Reshaping a minibinder against phosphoenolpyruvate guanylyltransferase

The starting design is a 64-residue minibinder that lays a strand and a helix against its target, phosphoenolpyruvate guanylyltransferase from a Dehalococcoidia bacterium. Every structure and every change in binding described here is predicted, not measured.

Target sequence: MRDTRTVGVVPMKPLAQAKSRLSANLDERQREALGGNLLRRVLRALIGPAPGLSEHGVLDEVWVVGGDEQVERIASEERAQWHPDEWSGVNETLDGSFERIFGSGHAAMFVPGDLPFLKPRDVHGFVAASGHLKNVTLAPSRQGGGTNGILLVPGLSHTFKVQLGADSFNRHLTQASSTGISVAIYYSMGLALDLDTFDDLRAYEYMEPGLIESLTDGMYRLGG

Starting design: RFREYFRNAMKNILKFLAENFDDDVKEKLEDAFEAFEDDEGPDEITFTFDVNGQSFHIVISRFI

Here is the predicted structure of the unmutated complex.
Amino acid sequence: MRDTRTVGVVPMKPLAQAKSRLSANLDERQREALGGNLLRRVLRALIGPAPGLSEHGVLDEVWVVGGDEQVERIASEERAQWHPDEWSGVNETLDGSFERIFGSGHAAMFVPGDLPFLKPRDVHGFVAASGHLKNVTLAPSRQGGGTNGILLVPGLSHTFKVQLGADSFNRHLTQASSTGISVAIYYSMGLALDLDTFDDLRAYEYMEPGLIESLTDGMYRLGG
Amino acid sequence: RFREYFRNAMKNILKFLAENFDDDVKEKLEDAFEAFEDDEGPDEITFTFDVNGQSFHIVISRFI
Repeated sequence: MRDTRTVGVVPMKPLAQAKSRLSANLDERQREALGGNLLRRVLRALIGPAPGLSEHGVLDEVWVVGGDEQVERIASEERAQWHPDEWSGVNETLDGSFERIFGSGHAAMFVPGDLPFLKPRDVHGFVAASGHLKNVTLAPSRQGGGTNGILLVPGLSHTFKVQLGADSFNRHLTQASSTGISVAIYYSMGLALDLDTFDDLRAYEYMEPGLIESLTDGMYRLGG
Repeated sequence: RFREYFRNAMKNILKFLAENFDDDVKEKLEDAFEAFEDDEGPDEITFTFDVNGQSFHIVISRFI
């Protein structure tokens, strides 16, 4: 096993249109703040050291791909690279970004921008589970129907395609099986818990009191 | 509770994985689930198996 370089990729939509499923409960400004602060939490986890495990972040680079000027500003502030989205959907964006990363001889890793509890230890564990072997490494969502992490090494660029969307975890497993690709699965709280609906936000507020206020820059409080 | 929410999600994932593998793998996954539900159990559970020349490596972390 060798110490292969890994580039993380966080695909983003414009914050001005963020988290539309929260629109019944949060106004546009609150949703923009929430989306931006979620991205900051994810980027800090991807870039930061894991105390007790690593003095530096485990990823060599972190790319934020797509979004608007707000996303670009956040990426710069958090010391990630920003790249324009040159493709026509999240799967195409990830496949295209991964192809560029593989061209440099690096492993490529996907993480979504809406994991409020992601920590550097989660990222370290996910990369470690890969071992940078000839496998695909997957992190399922909390219900097992979605995928909140994908890591691929360059040797798989023509064999495994990103298939995010409904039932994606099963589709990724089926693809690996049908093509004979070995699989690593890493499951942790920080990778499993994406924030999508207001019910999620309420449940997560119970887990971290003050979360909604923090994510909305003080513009929303439960119980009011 | 945080642990209960995580446990229910894990149960669904293990059930999903078990439906895609044979009885030997199902048994190993069920054993992992039982170990994970024990509050006094390890913080991380790891196991590996091979199916038809395809290797699977599963890591389940209780904490971050």

The binder's second strand pairs with a target strand, with Ser55, His57, Val59 and Ser61 making backbone hydrogen bonds along target Val183, Ile185 and Tyr187. Alongside, its first helix sets Phe2 against target Met189, Tyr5 against Arg142, Ala9 against Tyr187 and Phe16 against Leu173.

Residues numbered above 100 are always the target's, and the rest are the binder's. Each trial makes its swaps in the best design so far, the parent sequence, and is judged against it.

Problem: What does p.Phe2Val/p.Gln54Lys do to the starting design?

Solution: It is predicted to diminish binding and is dropped. The smaller Val2 keeps target Met207 but loses Met189. On the strand, Lys54 hydrogen-bonds to target Ser177, replacing glutamine's bonds to the backbone of Ala176 and Ile181. Either loss could be responsible.

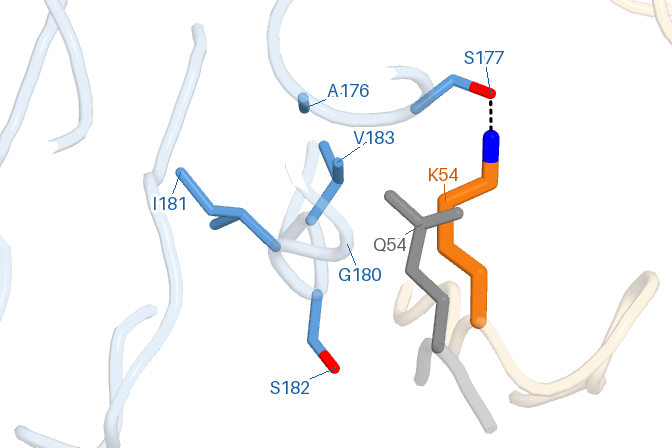
The p.Gln54Lys swap near target Ala176, Ser177 and Ile181, with the old side chain gray, the new one orange and target residues blue. The close-ups each come from a single predicted structure, whose polar contacts are dashed; only those that persist from model to model count as bonds in the text.

Problem: How does p.Phe16Tyr/p.Ile64Glu fare?

Solution: Predicted affinity is about the same, so the parent sequence stays. Tyr16 still meets target Leu173, adding a hydrogen bond to its backbone and contact with Asn170, with no evident net benefit. Neither residue at terminal position 64 holds steadily to the target.

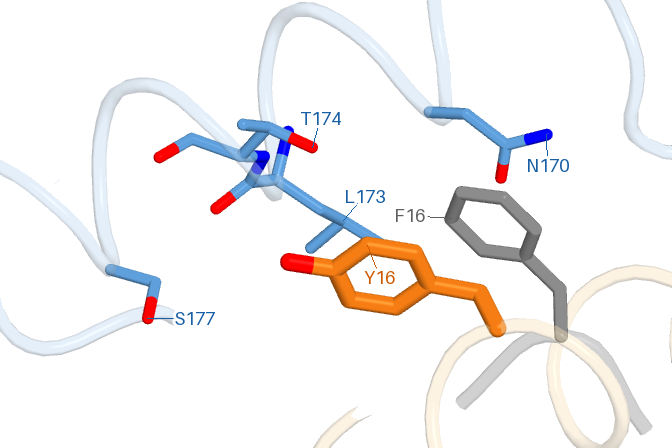
The p.Phe16Tyr swap beside target Asn170 and Leu173, with the old binder overlaid on the new pose.

Problem: What follows from p.Gln54Ile/p.Ser61Val, both on the pairing strand?

Solution: This is a better predicted binder and becomes the parent sequence. Ile54 gives up glutamine's hydrogen bonds to rest against target Ser177 and Gly180. Val61 keeps the backbone pairing and Tyr186 contact while adding Ser188. On the helix, Asn12 gains a bond to the backbone of target Gly144. Both new side chains are beta-branched, a shape that suits strands and may steady this one.

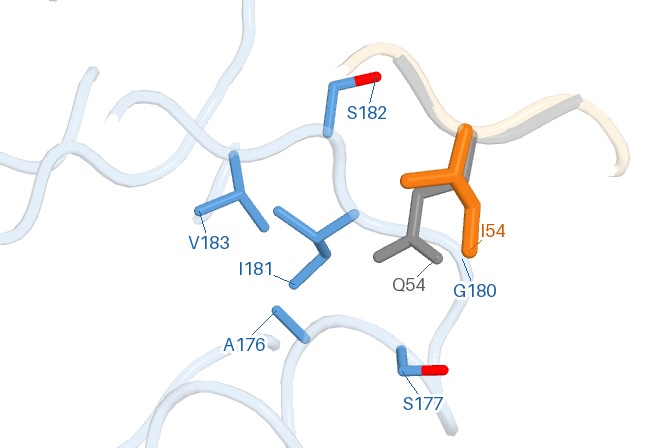
The p.Gln54Ile swap near target Ser177, Gly180 and Ile181.

Problem: Which way does p.Ala9Tyr/p.Ile54His/p.Ile64Asp move the prediction?

Solution: The combination is computed to be unfavorable and is discarded. Tyr9 reaches target Pro140 and Gly144, while Asn12 shifts its hydrogen bond from the backbone of Gly144 to that of Gln143. His54 loses Ser177, and Asp64 finds no lasting partner. The large ring may crowd the helix, though its effect is not isolated.

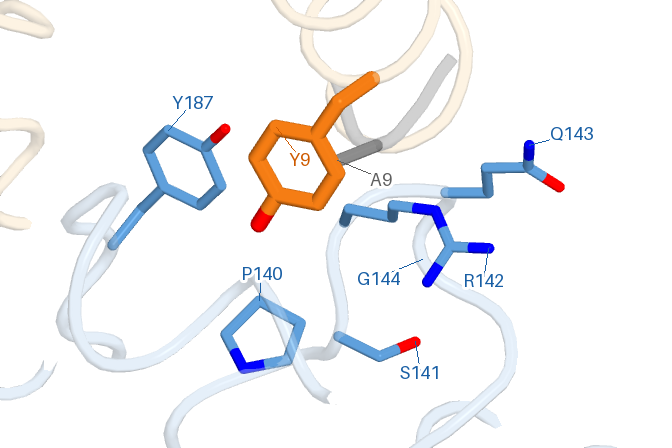
The p.Ala9Tyr swap among target Pro140, Gly144 and Tyr187.

Problem: What happens with p.Phe2Tyr/p.Tyr5Ser/p.Asn12Thr, all on the helix?

Solution: Predicted binding is essentially unchanged, and the parent sequence stands. Positions 2 and 5 both lose target Leu193, but Ser5 hydrogen-bonds to Tyr187. Thr12 trades bonds to Gly144 and Asn170 for contact with Phe169. The gains and losses may simply cancel.

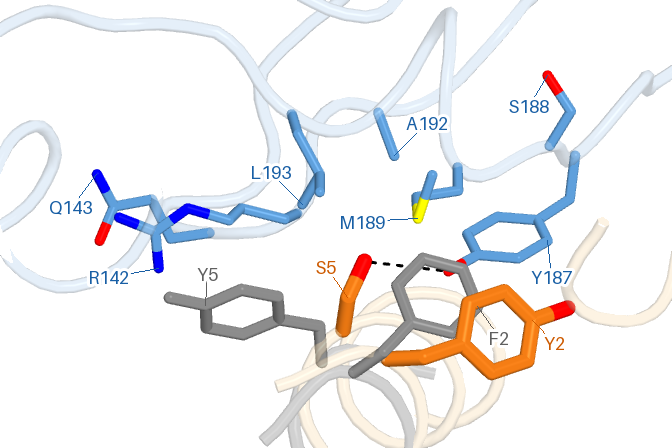
The p.Phe2Tyr/p.Tyr5Ser swaps near target Arg142, Tyr187, Met189 and Leu193.

Problem: How does p.Ala9Gly/p.Asn12Met/p.Ser55Asn compare?

Solution: It is predicted to boost binding, and all three swaps are carried forward. The contacts do not readily explain why. Gly9 only grazes target Tyr187, Met12 exchanges hydrogen bonds for faint contact around Pro140, and Asn55 keeps serine's backbone bonds. Elsewhere, Ile13 gains Pro140 and Tyr187, and the backbone of Tyr5 bonds to Tyr187, so the helix may be settling more comfortably.

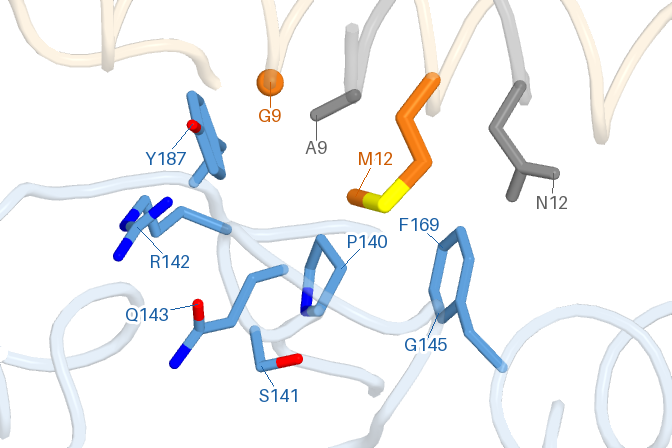
The p.Ala9Gly/p.Asn12Met swaps near target Pro140, Arg142 and Tyr187.

Problem: What is the effect of p.Gly9Leu/p.Ile13Val, a helical turn apart?

Solution: Predicted affinity is lower, so neither swap stays. Leu9 takes over the contacts Ile13 had with target Pro140 and Tyr187, while Val13 merely brushes Phe169. The pose shifts, and Phe16 leaves Gly145, Phe169 and Asn170 for Leu173. As with tyrosine earlier, bulk at position 9 may disturb how the helix sits.

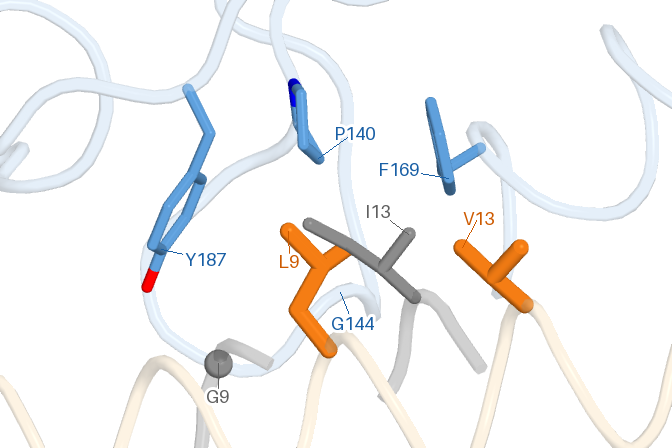
The p.Gly9Leu/p.Ile13Val swaps beside target Pro140, Phe169 and Tyr187.

Problem: Where does p.Tyr5Phe/p.Phe21Leu leave the design?

Solution: It is expected to be a weaker binder and is set aside. Phe5 spreads across target Tyr187, Ser188, Met189, Ala192 and Leu193. However, Leu21, in the loop after the helix, loses the ring's hold on Leu173 and Ser177, and neighboring Asn20 loses hydrogen bonds. That loosening seems the likelier cause.

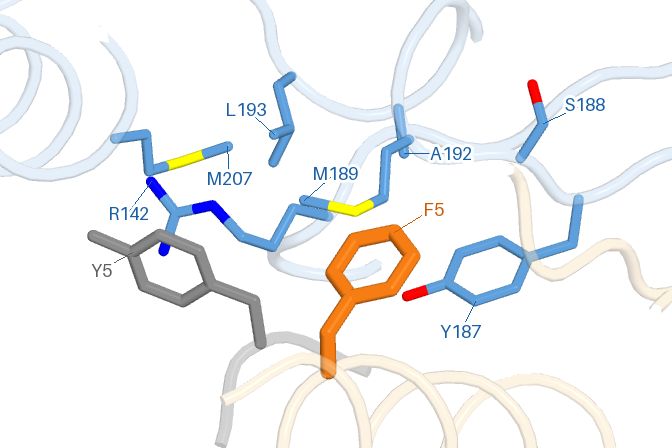
The p.Tyr5Phe swap among target Arg142, Tyr187, Met189 and Leu193.

Problem: What comes of p.Ile54Asn/p.His57Met?

Solution: The result is a far poorer predicted binder and is dropped. Asn54 gains a hydrogen bond to the backbone of target Ser177. Met57 preserves the strand pairing but leaves Ala184 for His132 and Lys134, and Tyr5 loses its bond to Tyr187. Histidine may fit its site better, or asparagine may support the strand less well than isoleucine.

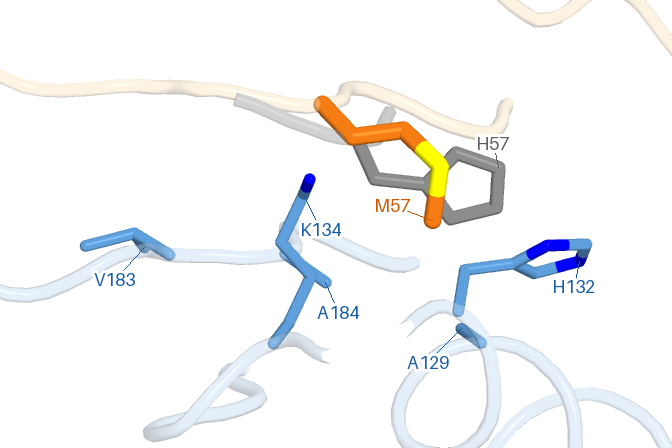
The p.His57Met swap near target Ala129, His132, Lys134 and Ala184.

Problem: How does the design respond to p.Tyr5Phe/p.Phe16Tyr/p.Asn20Phe?

Solution: These swaps are predicted to diminish binding, leaving the parent sequence in place. Phe5 again covers the patch around target Met189, and Tyr16 retains Phe169 and Asn170. Phe20 lies against Leu173 and Ser177 but forfeits the hydrogen bonds Asn20 made to Asn170, Thr174 and Ser177, a plausible cost on this partly polar target helix.

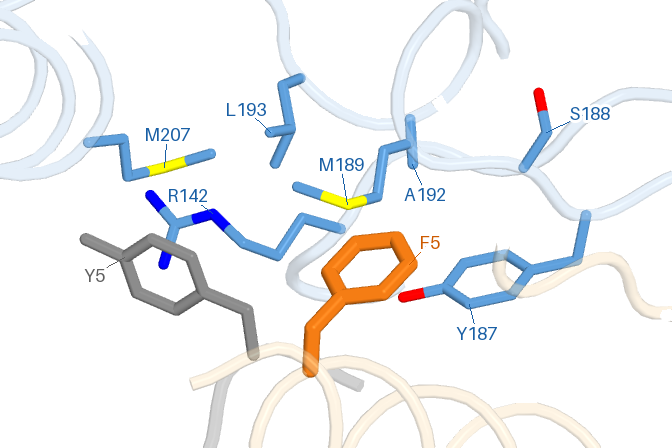
The p.Tyr5Phe swap beside target Tyr187, Ser188, Met189 and Ala192.

Problem: What about p.Phe2Asp/p.Leu17Gly?

Solution: The pair is computed to be unfavorable and is not kept. Charged Asp2 loses target Met189 and scarcely reaches Met207. Gly17 loses leucine's light contact with Leu173 and Ile185, and Asn20 lets go of its bonds to Asn170 and Thr174. Both swaps remove nonpolar surface, and glycine may also loosen the helix here.

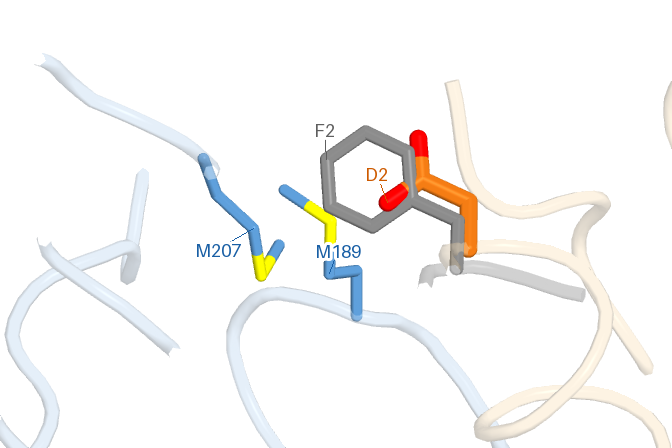
The p.Phe2Asp swap next to target Met189 and Met207.

Problem: What does p.Tyr5Ala/p.Asn55Ser change?

Solution: Predicted affinity is much lower, and the parent sequence remains. Ala5 only skims target Arg142, Tyr187, Met189 and Leu193, and the backbone bond to Tyr187 is gone. Ser55 bonds just as asparagine did. The missing ring is the more visible suspect, but serine at position 5 was tolerated in an earlier combination, so any need for bulk probably depends on context.

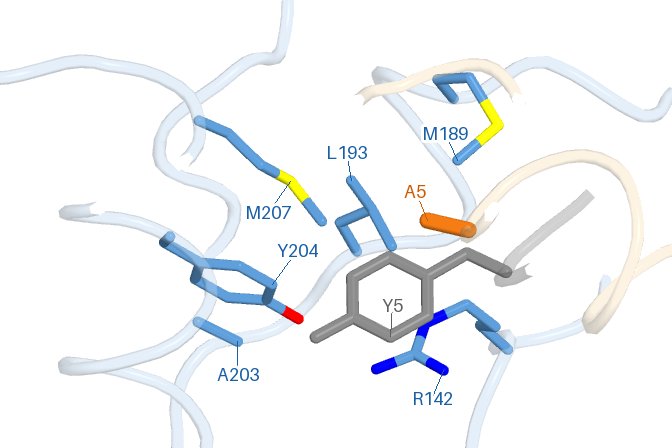
The p.Tyr5Ala swap near target Arg142, Met189 and Leu193.

Problem: How does p.Asn55Asp/p.Val59Ala turn out?

Solution: It is expected to be a much weaker binder and is discarded. Asp55 keeps its pairing with target Val183 but loses the bond to Ser182. Ala59 retains all of valine's partners, including Tyr186, so the contacts only partly explain the drop. The new charge and alanine's lower preference for strands may each contribute.

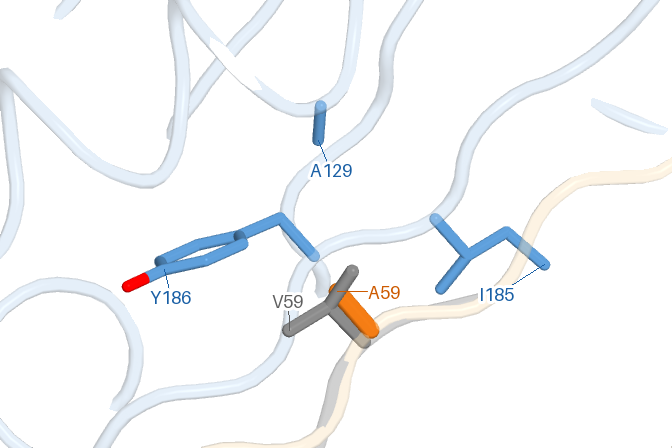
The p.Val59Ala swap beside target Ala129, Ile185 and Tyr186.

Problem: What is the prediction for p.Asn20Phe/p.Phe63Lys?

Solution: This is a poorer predicted binder, so both swaps are dropped. Phe20 keeps only target Leu173 from asparagine's network. In the binder's tail, Lys63 has no steady contact where phenylalanine lay across Tyr187, Ser188 and Met189. Both sites give something up, and their costs cannot be separated.

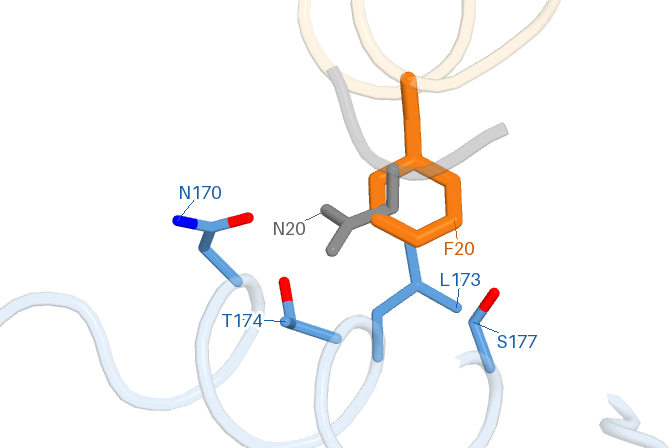
The p.Asn20Phe swap facing target Asn170, Leu173, Thr174 and Ser177.

Problem: What results from p.Asn20Leu/p.Ile58Trp?

Solution: The swaps are computed to be strongly unfavorable and are left behind. Leu20 touches target Leu173 but makes none of asparagine's hydrogen bonds. Trp58 meets only Ile185, as isoleucine did, while binder Ile60 loses Tyr187. The bulky indole may strain local packing, adding to the polar loss.

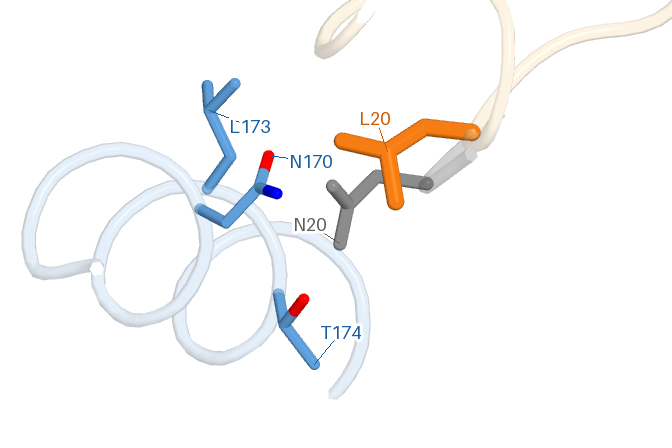
The p.Asn20Leu swap facing target Asn170, Leu173 and Thr174.

Problem: How does p.Tyr5Phe/p.Phe16Tyr fare?

Solution: Predicted affinity is higher, and this becomes the parent sequence. Phe5 keeps target Arg142 and nestles against Tyr187, Ser188, Met189 and Ala192, a largely nonpolar patch that may suit a ring without a hydroxyl. Tyr16 contacts Gly144, Phe169 and Asn170, while Met12 gains Gly144, Phe169 and Tyr187. The same pair lowered predicted affinity when joined by p.Asn20Phe, which singles out that swap as the liability in the earlier trial.

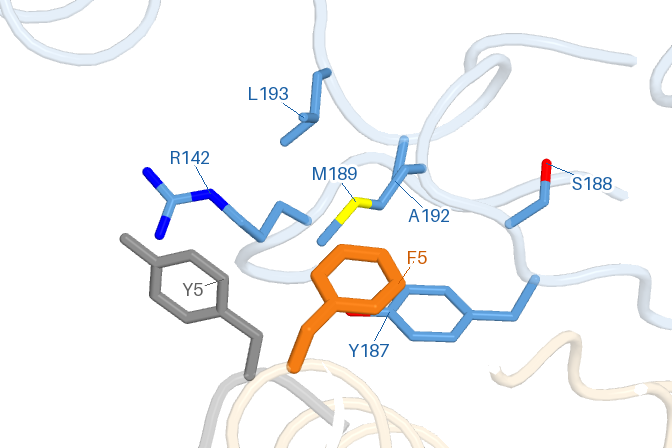
The p.Tyr5Phe swap near target Arg142, Tyr187 and Met189, with the old binder overlaid on the new pose.

Problem: What does p.His57Lys/p.Val61Ser do?

Solution: Predicted binding holds about level, and the parent sequence is retained. Lys57 keeps target Ala129 and Ala184 and adds a hydrogen bond to the Ala129 backbone. Ser61 loses Ser188 but bonds to Tyr186. With the strand pairing intact, these look like comparable ways to cover the same surface.

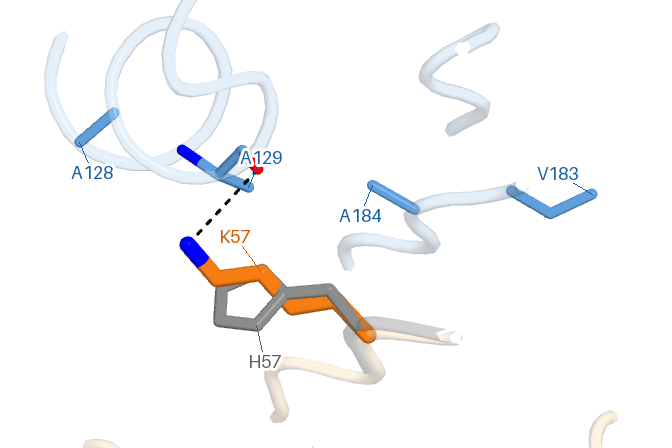
The p.His57Lys swap near target Ala129, Val183 and Ala184.

The best design overall carries p.Tyr5Phe/p.Ala9Gly/p.Asn12Met/p.Phe16Tyr/p.Gln54Ile/p.Ser55Asn/p.Ser61Val. It is a far better predicted binder than the start, and its interface is modelled with confidence.

Final design: RFREFFRNGMKMILKYLAENFDDDVKEKLEDAFEAFEDDEGPDEITFTFDVNGINFHIVIVRFI

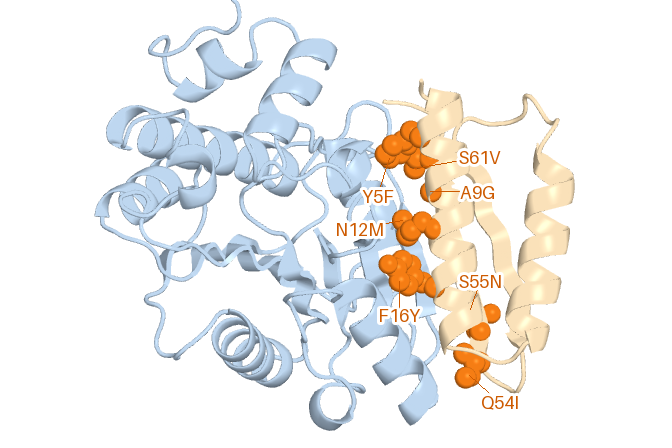
The whole final complex, with the target pale blue, the binder pale orange and side chains that differ from the start as orange spheres.

The predictions favor a binder that pairs a strand with target Val183 through Tyr187, using the backbone of positions 55, 57, 59 and 61. Beta-branched residues at 54, 58 and 59 and a neutral residue at 55 appear to suit that strand. Positions 57 and 61 accept histidine with valine, or lysine with serine. Pairing alone is not enough, since designs carrying Asn54 with Met57, or Asp55 with Ala59, keep it and still lose much predicted affinity.

Along the helix, the predictions favor aromatic rings at 2 and 5 near target Met189, a small residue at 9 beside Ile13, and Met12 and Tyr16 against target Gly144 and Phe169. The clearest single preference is for polar Asn20, which hydrogen-bonds to target Asn170, Thr174 and Ser177 while Leu17 and Phe21 cover Leu173. Because the swaps come in groups, the other lessons are more tentative, but the predictions argue against bulk at 9 or 58, charge at 2, 55 or 63, trimming 17 or 21, and a nonpolar replacement for Asn20.